Substitutions in a minibinder against apulose-4-phosphate transketolase subunit A

This site on apulose-4-phosphate transketolase subunit A poses a problem of mixed chemistry. Its helices present aliphatic and aromatic side chains, along with glycines that leave the backbone exposed, while polar and charged groups lie nearby. A binder must cover the nonpolar surface without leaving buried polar groups unpaired. All structures and binding effects described here are computed estimates that await experimental testing.

Target sequence: MKKFDAVRVRKTILDMAFAGSTVHIGCAFSIVELLAVLYRNHLNFDAKDPHAAHRDYMVLSKGHGVMAQYACLHEIGWLSDEEMHTYFGNGTRLKGLADAHVPGVEVTAGSLGHGLSVGVGLALGAKMNKTEQMCYALVGDGELNEGTIWEASLFAAQFKLDNLVVIVDVNGFQAMGTTDEVISLGDIEAKFRAFDFEAVSIDGHDEAAIDSAYRDFKSSKNGKPKALIAKTVKGKGVSFMEHDNIWHYTRLNPQTYEAAITELGERA

Starting binder sequence: GEEEKIEAMRKNPELVRERTRRIFRGSFAEAMFDFIMEVLQRDDPSSKPLAKFIVRLFEENDPEFKKLL

Modelled complex:
Amino acid sequence: MKKFDAVRVRKTILDMAFAGSTVHIGCAFSIVELLAVLYRNHLNFDAKDPHAAHRDYMVLSKGHGVMAQYACLHEIGWLSDEEMHTYFGNGTRLKGLADAHVPGVEVTAGSLGHGLSVGVGLALGAKMNKTEQMCYALVGDGELNEGTIWEASLFAAQFKLDNLVVIVDVNGFQAMGTTDEVISLGDIEAKFRAFDFEAVSIDGHDEAAIDSAYRDFKSSKNGKPKALIAKTVKGKGVSFMEHDNIWHYTRLNPQTYEAAITELGERA
Amino acid sequence: GEEEKIEAMRKNPELVRERTRRIFRGSFAEAMFDFIMEVLQRDDPSSKPLAKFIVRLFEENDPEFKKLL
């Protein structure tokens, strides 16, 4: 059985979203392969101790994707089946945005504003402690319109944080489709290179390409921070959700849940 | 030791903000201050190595920091 299997992770997300009667399935689906490959092959963690001092850091700044992270933490064994069914409920620590009380979540993303800044701080700490710890920060493409991202990037390059990997989820559906601002896919890689990052662009659903990029970045100790520009499909994995922005705002009902689960089973 | 410094920083967030601004600058410094305070104010086992890093960050990059606590 493959650890962090993308179909199983997507089924877990559907179960969470259905149980919690919540939205943002499409946002979670776009990053499944990015997180699955990371946790499967590259993130150093101790399954028996989520607080292990030697652990790599994963910061999910794309808050609407949090169900994908929770599904990975559940696969590790840090979240029980029962707790997963409390998602978005009263009194749960499994909120709609990452919460640092959840094992495997380093900081509460919603209260900090920008997960890349957190990732820079963690990467700097690892360098000052002279460890081999890596820090991975996943951001949405909409976050790149915020000046703080580029200030953090300037700092990362100045301090030669080659243990920092910025994963940019580029799904083509900007959060503000009503504004005329659009980030060109070609410009994102060039922007990071201009900020003295090592940057590559890949298909964000191609697990082999993802695996190779993480491996190459981890081995590259050239004093440059890393940027993985991952082109993704919002709602990837279920045909009626793909490229359809309505699934940013739509709750599952029993019929659409069953249809999605059935389609995922056919893709296994 | 380090635990005393962590507690002193918890009790004096405006001093921590001021010193953070000297290290990082701009809106990034504000994001870093929020991160630093979240780390310092957590009381679970995962916070201890991070809080020690925060103490070291200030000690290595702000030579007057110890005198101000």
């Amino acid at each position: 059985m493959k650890k962090f299997d993308a179909v199983r992770v997507r089924k877990t997300i559907l179960d969470m979203a259905f149980a919690g009667s919540t939205v943002h399935i499409g946002c979670a689906f776009s990053i499944v392969e990015l997180l699955a490959v990371l946790y499967r092959n590259h993130l150093n963690f101790d399954a028996k101790d989520p607080h292990a001092a030697h652990r790599d850091y994963m910061v999910l700044s794309k808050g609407h994707g949090v169900m994908a992270q929770y599904a990975c933490l559940h696969e590790i064994g840090w979240l029980s089946d029962e707790e997963m069914h409390t998602y978005f409920g009263n009194g749960t620590r499994l909120k709609g945005l990452a919460d640092a009380h959840v094992p495997g979540v380093e900081v509460t993303a919603g209260s900090l504003g920008h997960g890349l800044s957190v990732g820079v701080g963690l990467a700097l700490g690892a360098k000052m402690n002279k460890t081999e710890q890596m820090c991975y920060a996943l951001v949405g493409d909409g976050e790149l319109n915020e000046g703080t991202i580029w200030e953090a990037s300037l700092f990362a390059a100045q301090f030669k944080l080659d243990n920092l990997v910025v994963i940019v989820d580029v799904n083509g559906f900007q959060a503000m489709g009503t504004t005329d601002e659009v980030i060109s896919l070609g410009d994102i890689e060039a922007k990071f290179r201009a900020f003295d990052f090592e940057a590559v662009s890949i298909d964000g659903h191609d697990e082999a390409a993802i695996d190779s990029a993480y491996r190459d970045f981890k081995s590259s100790k050239n004093g440059k921070p890393k940027a993985l520009i991952a082109k993704t499909v919002k709602g990837k994995g279920v045909s009626f959700m793909e490229h359809d922005n309505i699934w940013h705002y739509t709750r599952l009902n029993p019929q659409t849940y069953e249809a999605a689960i059935t389609e995922l089973g056919e893709r296994a | 030791g380090e635990e005393e410094k962590i507690e002193a920083m918890r009790k004096n967030p405006e001093l921590v903000r001021e010193r953070t601004r000297r290290i990082f600058r701009g809106s990034f410094a504000e994001a870093m201050f929020d991160f630093i305070m979240e780390v310092l104010q957590r009381d679970d086992p995962s916070s201890k190595p991070l809080a020690k890093f925060i103490v070291r960050l200030f000690e290595e990059n702000d030579p007057e920091f110890k005198k101000l606590l």

The 69-residue starting binder faced the target mainly through its third and fourth helices. Each variant was built from the best design so far, called the reference, and compared with it.

(1) F35H and S46M changed binder Phe35, which lay against target Val107, Val118, Gly121 and Leu122, and binder Ser46, which touched target His51. The predicted effect was negative, and no reliable binding geometry emerged. A polar imidazole probably suited the nonpolar patch less well than a phenyl ring, although the longer methionine may also have interfered.

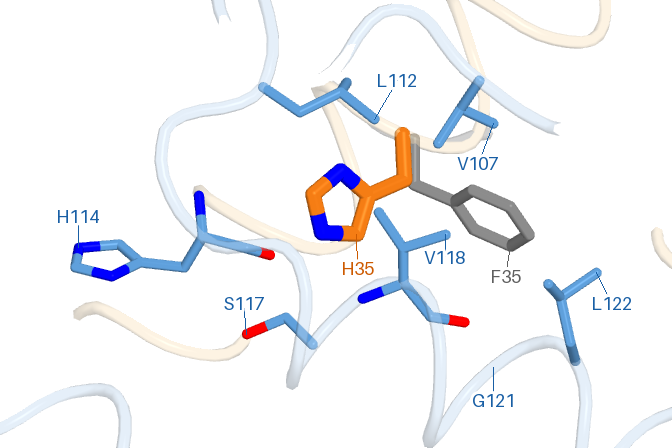
F35H near target Val118, Gly121 and Leu122, overlaid on the reference pose, with the old side chain gray, the new one orange and target residues blue. The close-ups each come from a single predicted structure, whose polar contacts are dashed; only those that persist from model to model count as bonds in the text.

(2) In the fourth helix, R56Q replaced an arginine hydrogen-bonded to target Asn129, and L57E replaced a leucine resting on target Met128. The pair was predicted to weaken binding and could not be placed with confidence. Glutamate may have put a charge against nonpolar surface, and the shorter glutamine may have fallen short of Asn129.

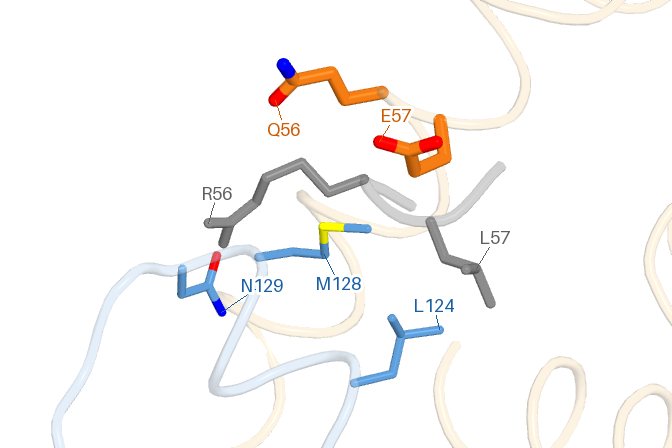
R56Q and L57E beside target Leu124, Met128 and Asn129.

(3) E38I and R42L were introduced together. Binder Glu38 had touched target Val107 and Thr108, hydrogen-bonding to the latter's side chain and backbone, while binder Arg42 had bonded to the backbone of target Glu106. The combination was computed to be unfavorable, with an uncertain pose. Neither aliphatic side chain can form hydrogen bonds, so losing both polar attachments at once was a possible cause.

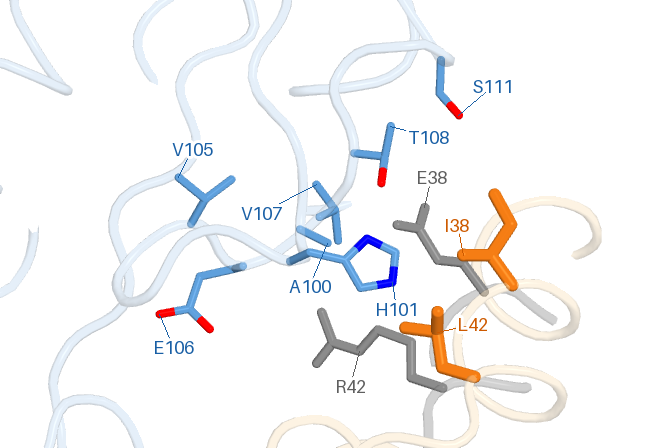
E38I and R42L near target Glu106, Val107 and Thr108.

(4) F24P altered a binder loop residue that contacted target Phe155, and D34S altered one with no steady target partner. This variant was predicted to diminish binding, and its position on the target was unresolved. Proline probably sacrificed the aromatic contact and may have constrained the loop.

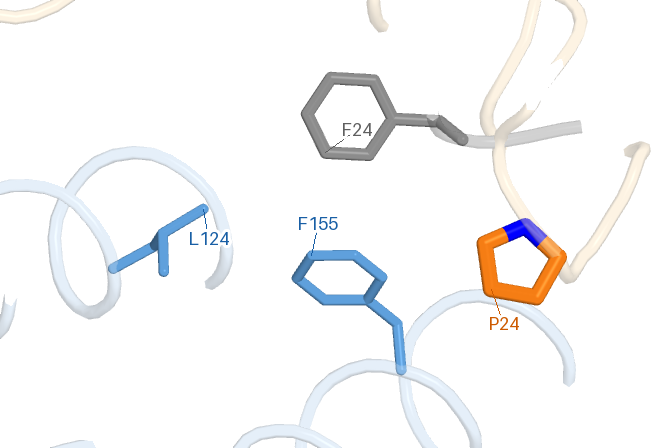
F24P near target Leu124 and Phe155, overlaid on the reference pose.

(5) E38I, again removing the glutamate bonded to target Thr108, was paired with F53Y, at a ring lying across target Gly121, Leu124, Gly125 and Met128. The predicted effect was strongly positive, and this variant became the reference. Binder Tyr53 stayed against Leu124, Gly125 and Met128 and formed a hydrogen bond to the Gly121 backbone, while Ile38 had no steady contact. Binder Leu57 gained target Leu124, and binder Phe35 lost target Val107. A hydroxyl pairing with backbone exposed by glycine offered a plausible explanation, but neither substitution was tested alone.

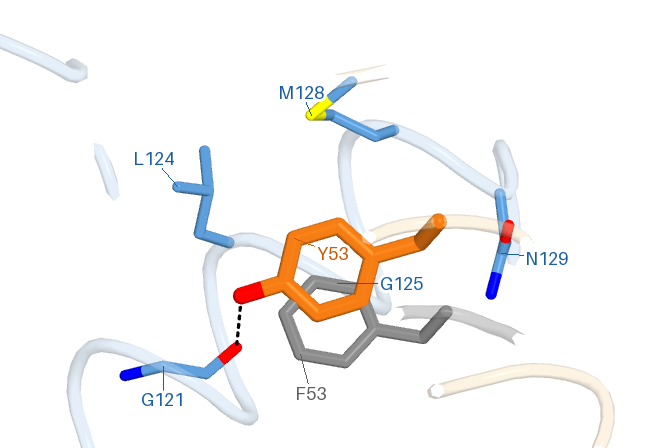
F53Y among target Gly121, Leu124, Gly125 and Met128.

(6) D34R changed a binder aspartate that only grazed target His114, and L57A shortened the leucine now covering target Leu124 and Met128. Together they were predicted to weaken binding greatly, and no dependable pose was found. Alanine probably left that nonpolar surface uncovered, though the bulk and reversed charge of Arg34 could have contributed.

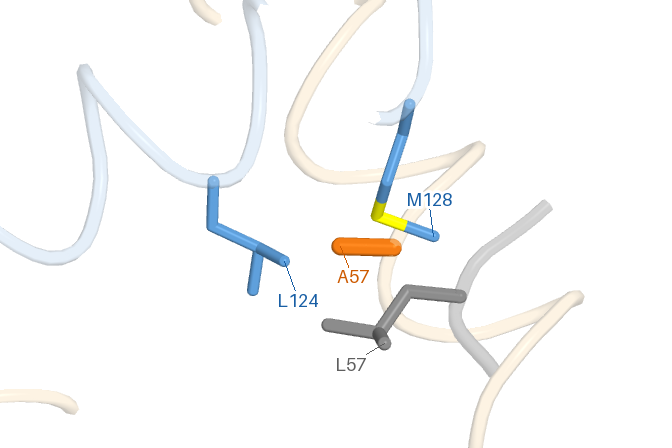
L57A beside target Leu124 and Met128.

(7) Binder Ser27 hydrogen-bonded to target Thr148 and Glu151, and binder Ser46 touched target His51. Their substitutions, S27A and S46P, were computed to be highly unfavorable. The complex was poorly defined. Alanine lacks the bonding hydroxyl, and proline may have disturbed the beginning of the fourth helix.

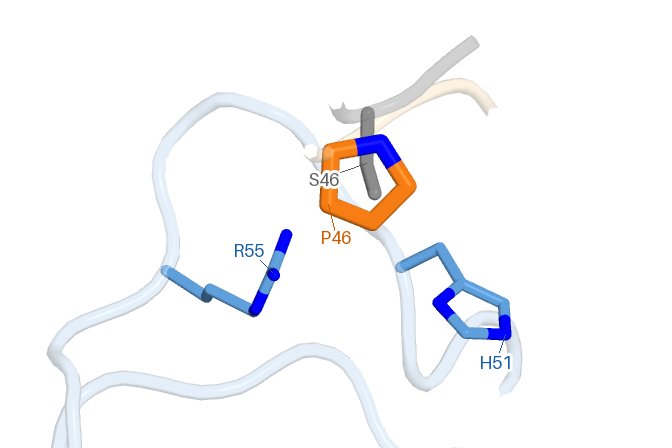
S46P near target His51 and Arg55, overlaid on the reference pose.

(8) S27L replaced the same serine, partner of target Thr148 and Glu151, while Y53F reverted the tyrosine bonded to target Gly121. The predicted effect was strongly negative. Binder Leu27 kept only a backbone hydrogen bond to Glu151, and binder Phe53 still touched target Leu124, Gly125 and Met128 but made no bond to Gly121. The result suggested that one or both hydroxyls mattered, without distinguishing between them.

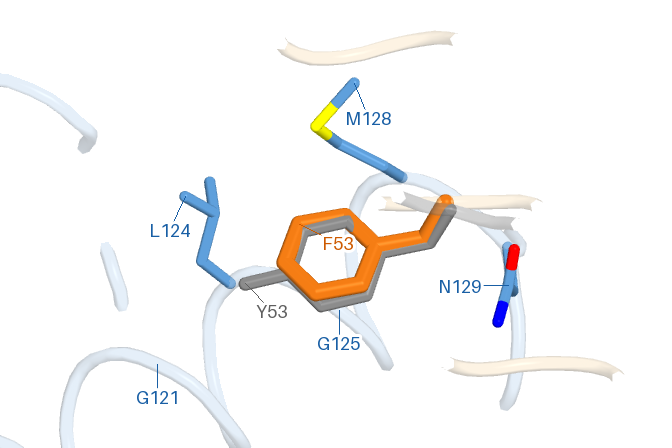
Y53F among target Gly121, Leu124, Gly125 and Met128.

(9) D34N and D44L neutralized binder aspartates that only brushed target His114 and His51, respectively. The variant was predicted to diminish binding sharply and lacked a credible pose. Such marginal contacts did not explain so large an effect.

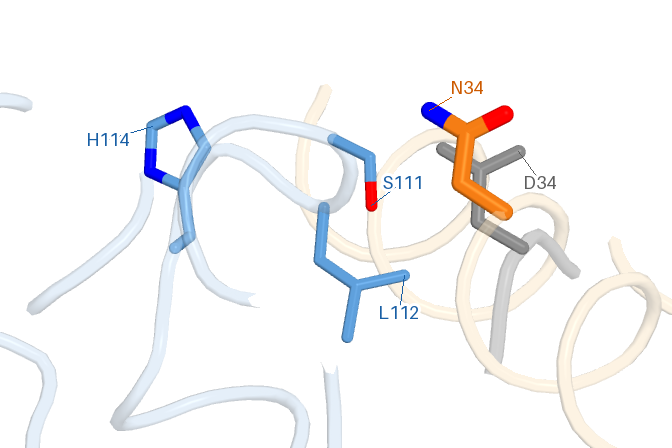
D34N near target Ser111, Leu112 and His114.

(10) R19E reversed a charge in the binder's second helix that had no steady target contact, and R42K replaced the arginine bonded to the backbone of target Glu106. The pair was predicted to boost binding and was carried forward in the new reference. Binder Glu19 likewise had no steady partner, and binder Lys42 only skimmed Glu106. These contacts did not account for the gain, which could have come from either substitution.

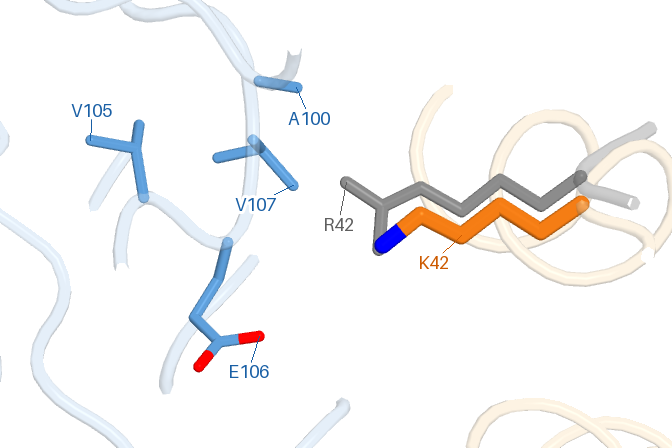
R42K near target Val105, Glu106 and Val107.

(11) F35Y added a hydroxyl to the binder ring seated on target Val118, Gly121 and Leu122. R56Y accompanied it, replacing the arginine bonded to target Asn129 and the Met128 backbone. The computed effect was very unfavorable, with no trustworthy placement. The hydroxyl at position 35 may have been buried without a partner, while a rigid ring at 56 probably could not reproduce arginine's hydrogen bonds.

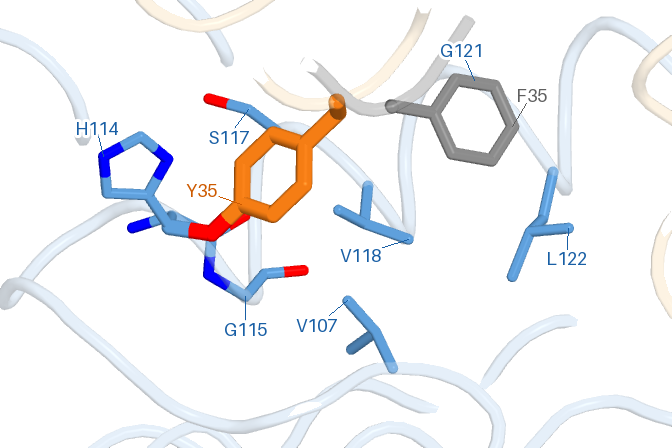
F35Y near target Val118, Gly121 and Leu122.

(12) S27Y enlarged a binder serine that now bonded only to target Thr148. Y53D replaced the tyrosine that bonded to target Gly121 and covered Leu124, Gly125 and Met128. This variant was predicted to weaken binding substantially, and its pose was uncertain. Aspartate probably exchanged broad ring contact for a poorly solvated charge, and Tyr27 may have been too large for its place.

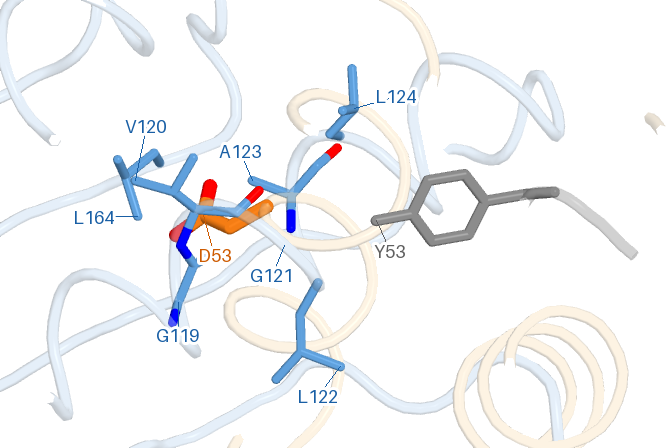
Y53D near target Gly121, Leu122 and Leu124, overlaid on the reference pose.

(13) K42E reversed the binder charge just touching target Glu106, and P49A replaced a proline whose backbone hydrogen-bonded to target Asn129. The predicted effect was negative and large. Neither new residue held a steady contact. Binder Asp34 lost target Leu112 and binder Ser46 lost target His51, although binder Phe35 regained target Val107. Repulsion between Glu42 and Glu106, or altered local geometry without proline, may have shifted the binder.

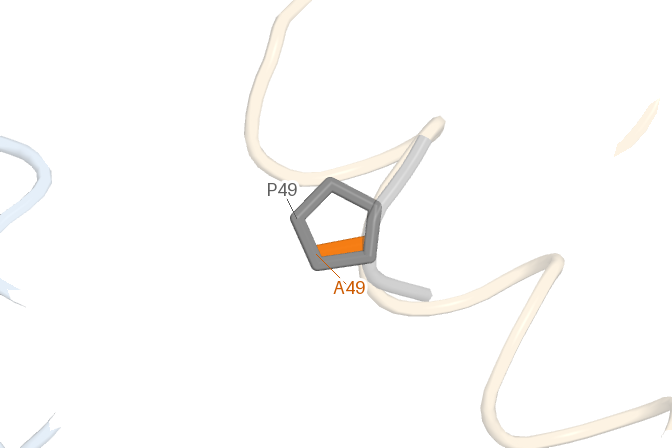
P49A, with the previous binder overlaid on the variant's pose and no target residue close enough to be drawn.

(14) F28D and L57K put charges at nonpolar positions. Binder Phe28 had nestled among target Ser117, Val120, Glu151, Ala152 and Phe155, with a backbone hydrogen bond to Glu151, and binder Leu57 had covered target Leu124 and Met128. The pair was computed to be strongly unfavorable and gave no well-defined complex. Both charges would probably be costly to bury, and Asp28 would also approach the like charge of Glu151.

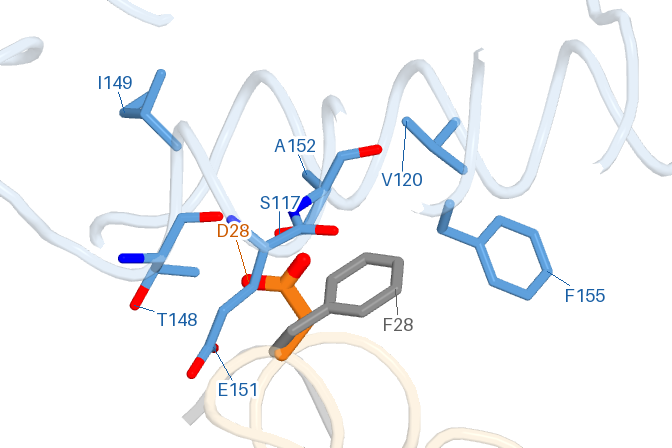
F28D near target Val120, Glu151, Ala152 and Phe155, overlaid on the reference pose.

(15) F24H changed the binder ring touching target Phe155, and A31V enlarged a binder alanine adjoining target His114. These substitutions were predicted to diminish binding greatly, leaving the geometry in doubt. Histidine may have been too polar a partner for Phe155, or the branched valine may have crowded His114.

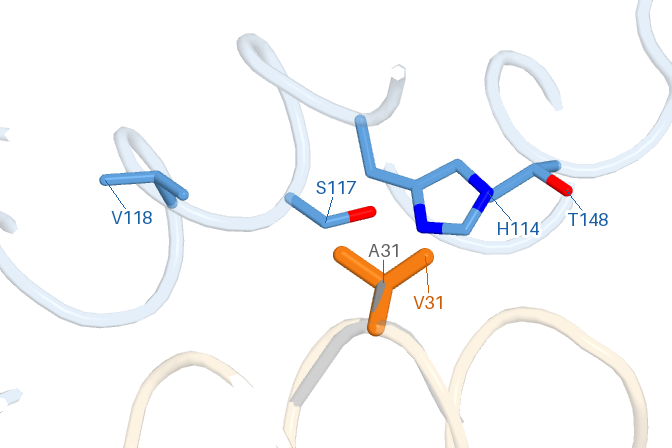
A31V near target His114, Ser117 and Val118, overlaid on the reference pose.

(16) F24Q removed the ring next to target Phe155, while Y53I replaced the tyrosine spanning target Gly121, Leu124, Gly125 and Met128. The predicted effect was again strongly negative, and the binder could not be reliably positioned. Glutamine probably offered too little nonpolar surface, and isoleucine, although hydrophobic, has neither a flat face nor a hydroxyl.

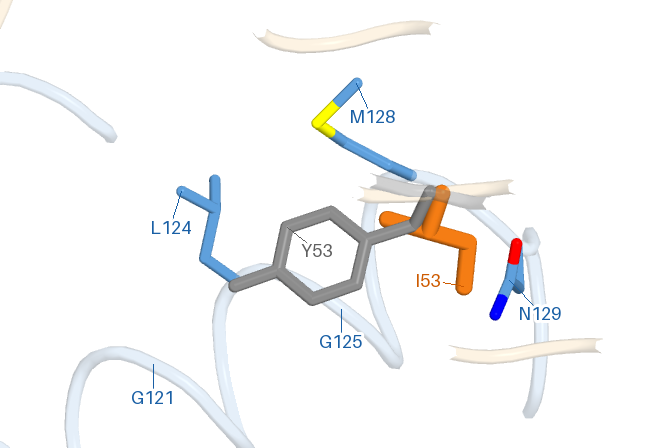
Y53I near target Gly121, Leu124, Gly125 and Met128, overlaid on the reference pose.

The best design was variant 10, carrying R19E, E38I, R42K and F53Y. It was predicted to bind far more favorably than the starting design, with a confidently modelled interface.

Final binder sequence: GEEEKIEAMRKNPELVREETRRIFRGSFAEAMFDFIMIVLQKDDPSSKPLAKYIVRLFEENDPEFKKLL

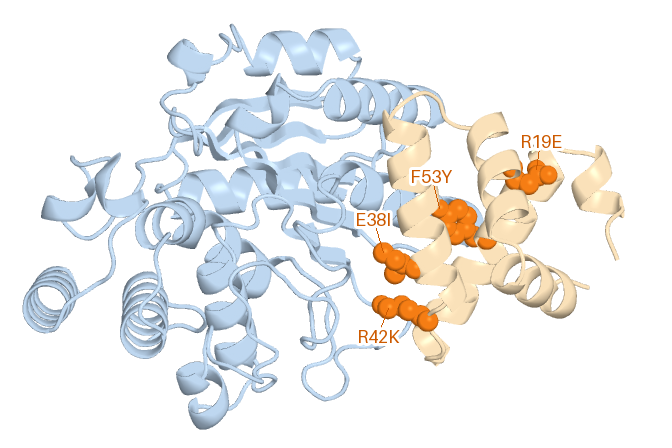
The final complex, with the target pale blue, the binder pale orange and side chains differing from the start shown as orange spheres.

Because substitutions always came in pairs, preferences at single positions remain inferences. The predictions favor a nonpolar core, with binder Phe24 and Phe28 against target Phe155, Phe35 over target Val118 and Leu122, and Leu57 on target Leu124 and Met128. Binder Met32 and Leu50, never varied, complete this surface. At binder position 53 they favor tyrosine, whose ring covers the target helix while bonding to the Gly121 backbone.

Around this core, the predictions favor small binder residues at 27, 31 and 46: serine bonding to target Thr148, alanine beside target His114, and serine bonding to target His51 and Arg55. They also favor keeping binder Pro49 and Arg56 next to target Asn129 and binder Asp34 beside target Leu112, whereas the hydrogen bonds of the original Glu38 and Arg42 appeared dispensable. They argue against charges or unpaired polar groups in the core, smaller replacements for its rings and Leu57, added bulk at the small positions, and an acidic side chain facing target Glu106.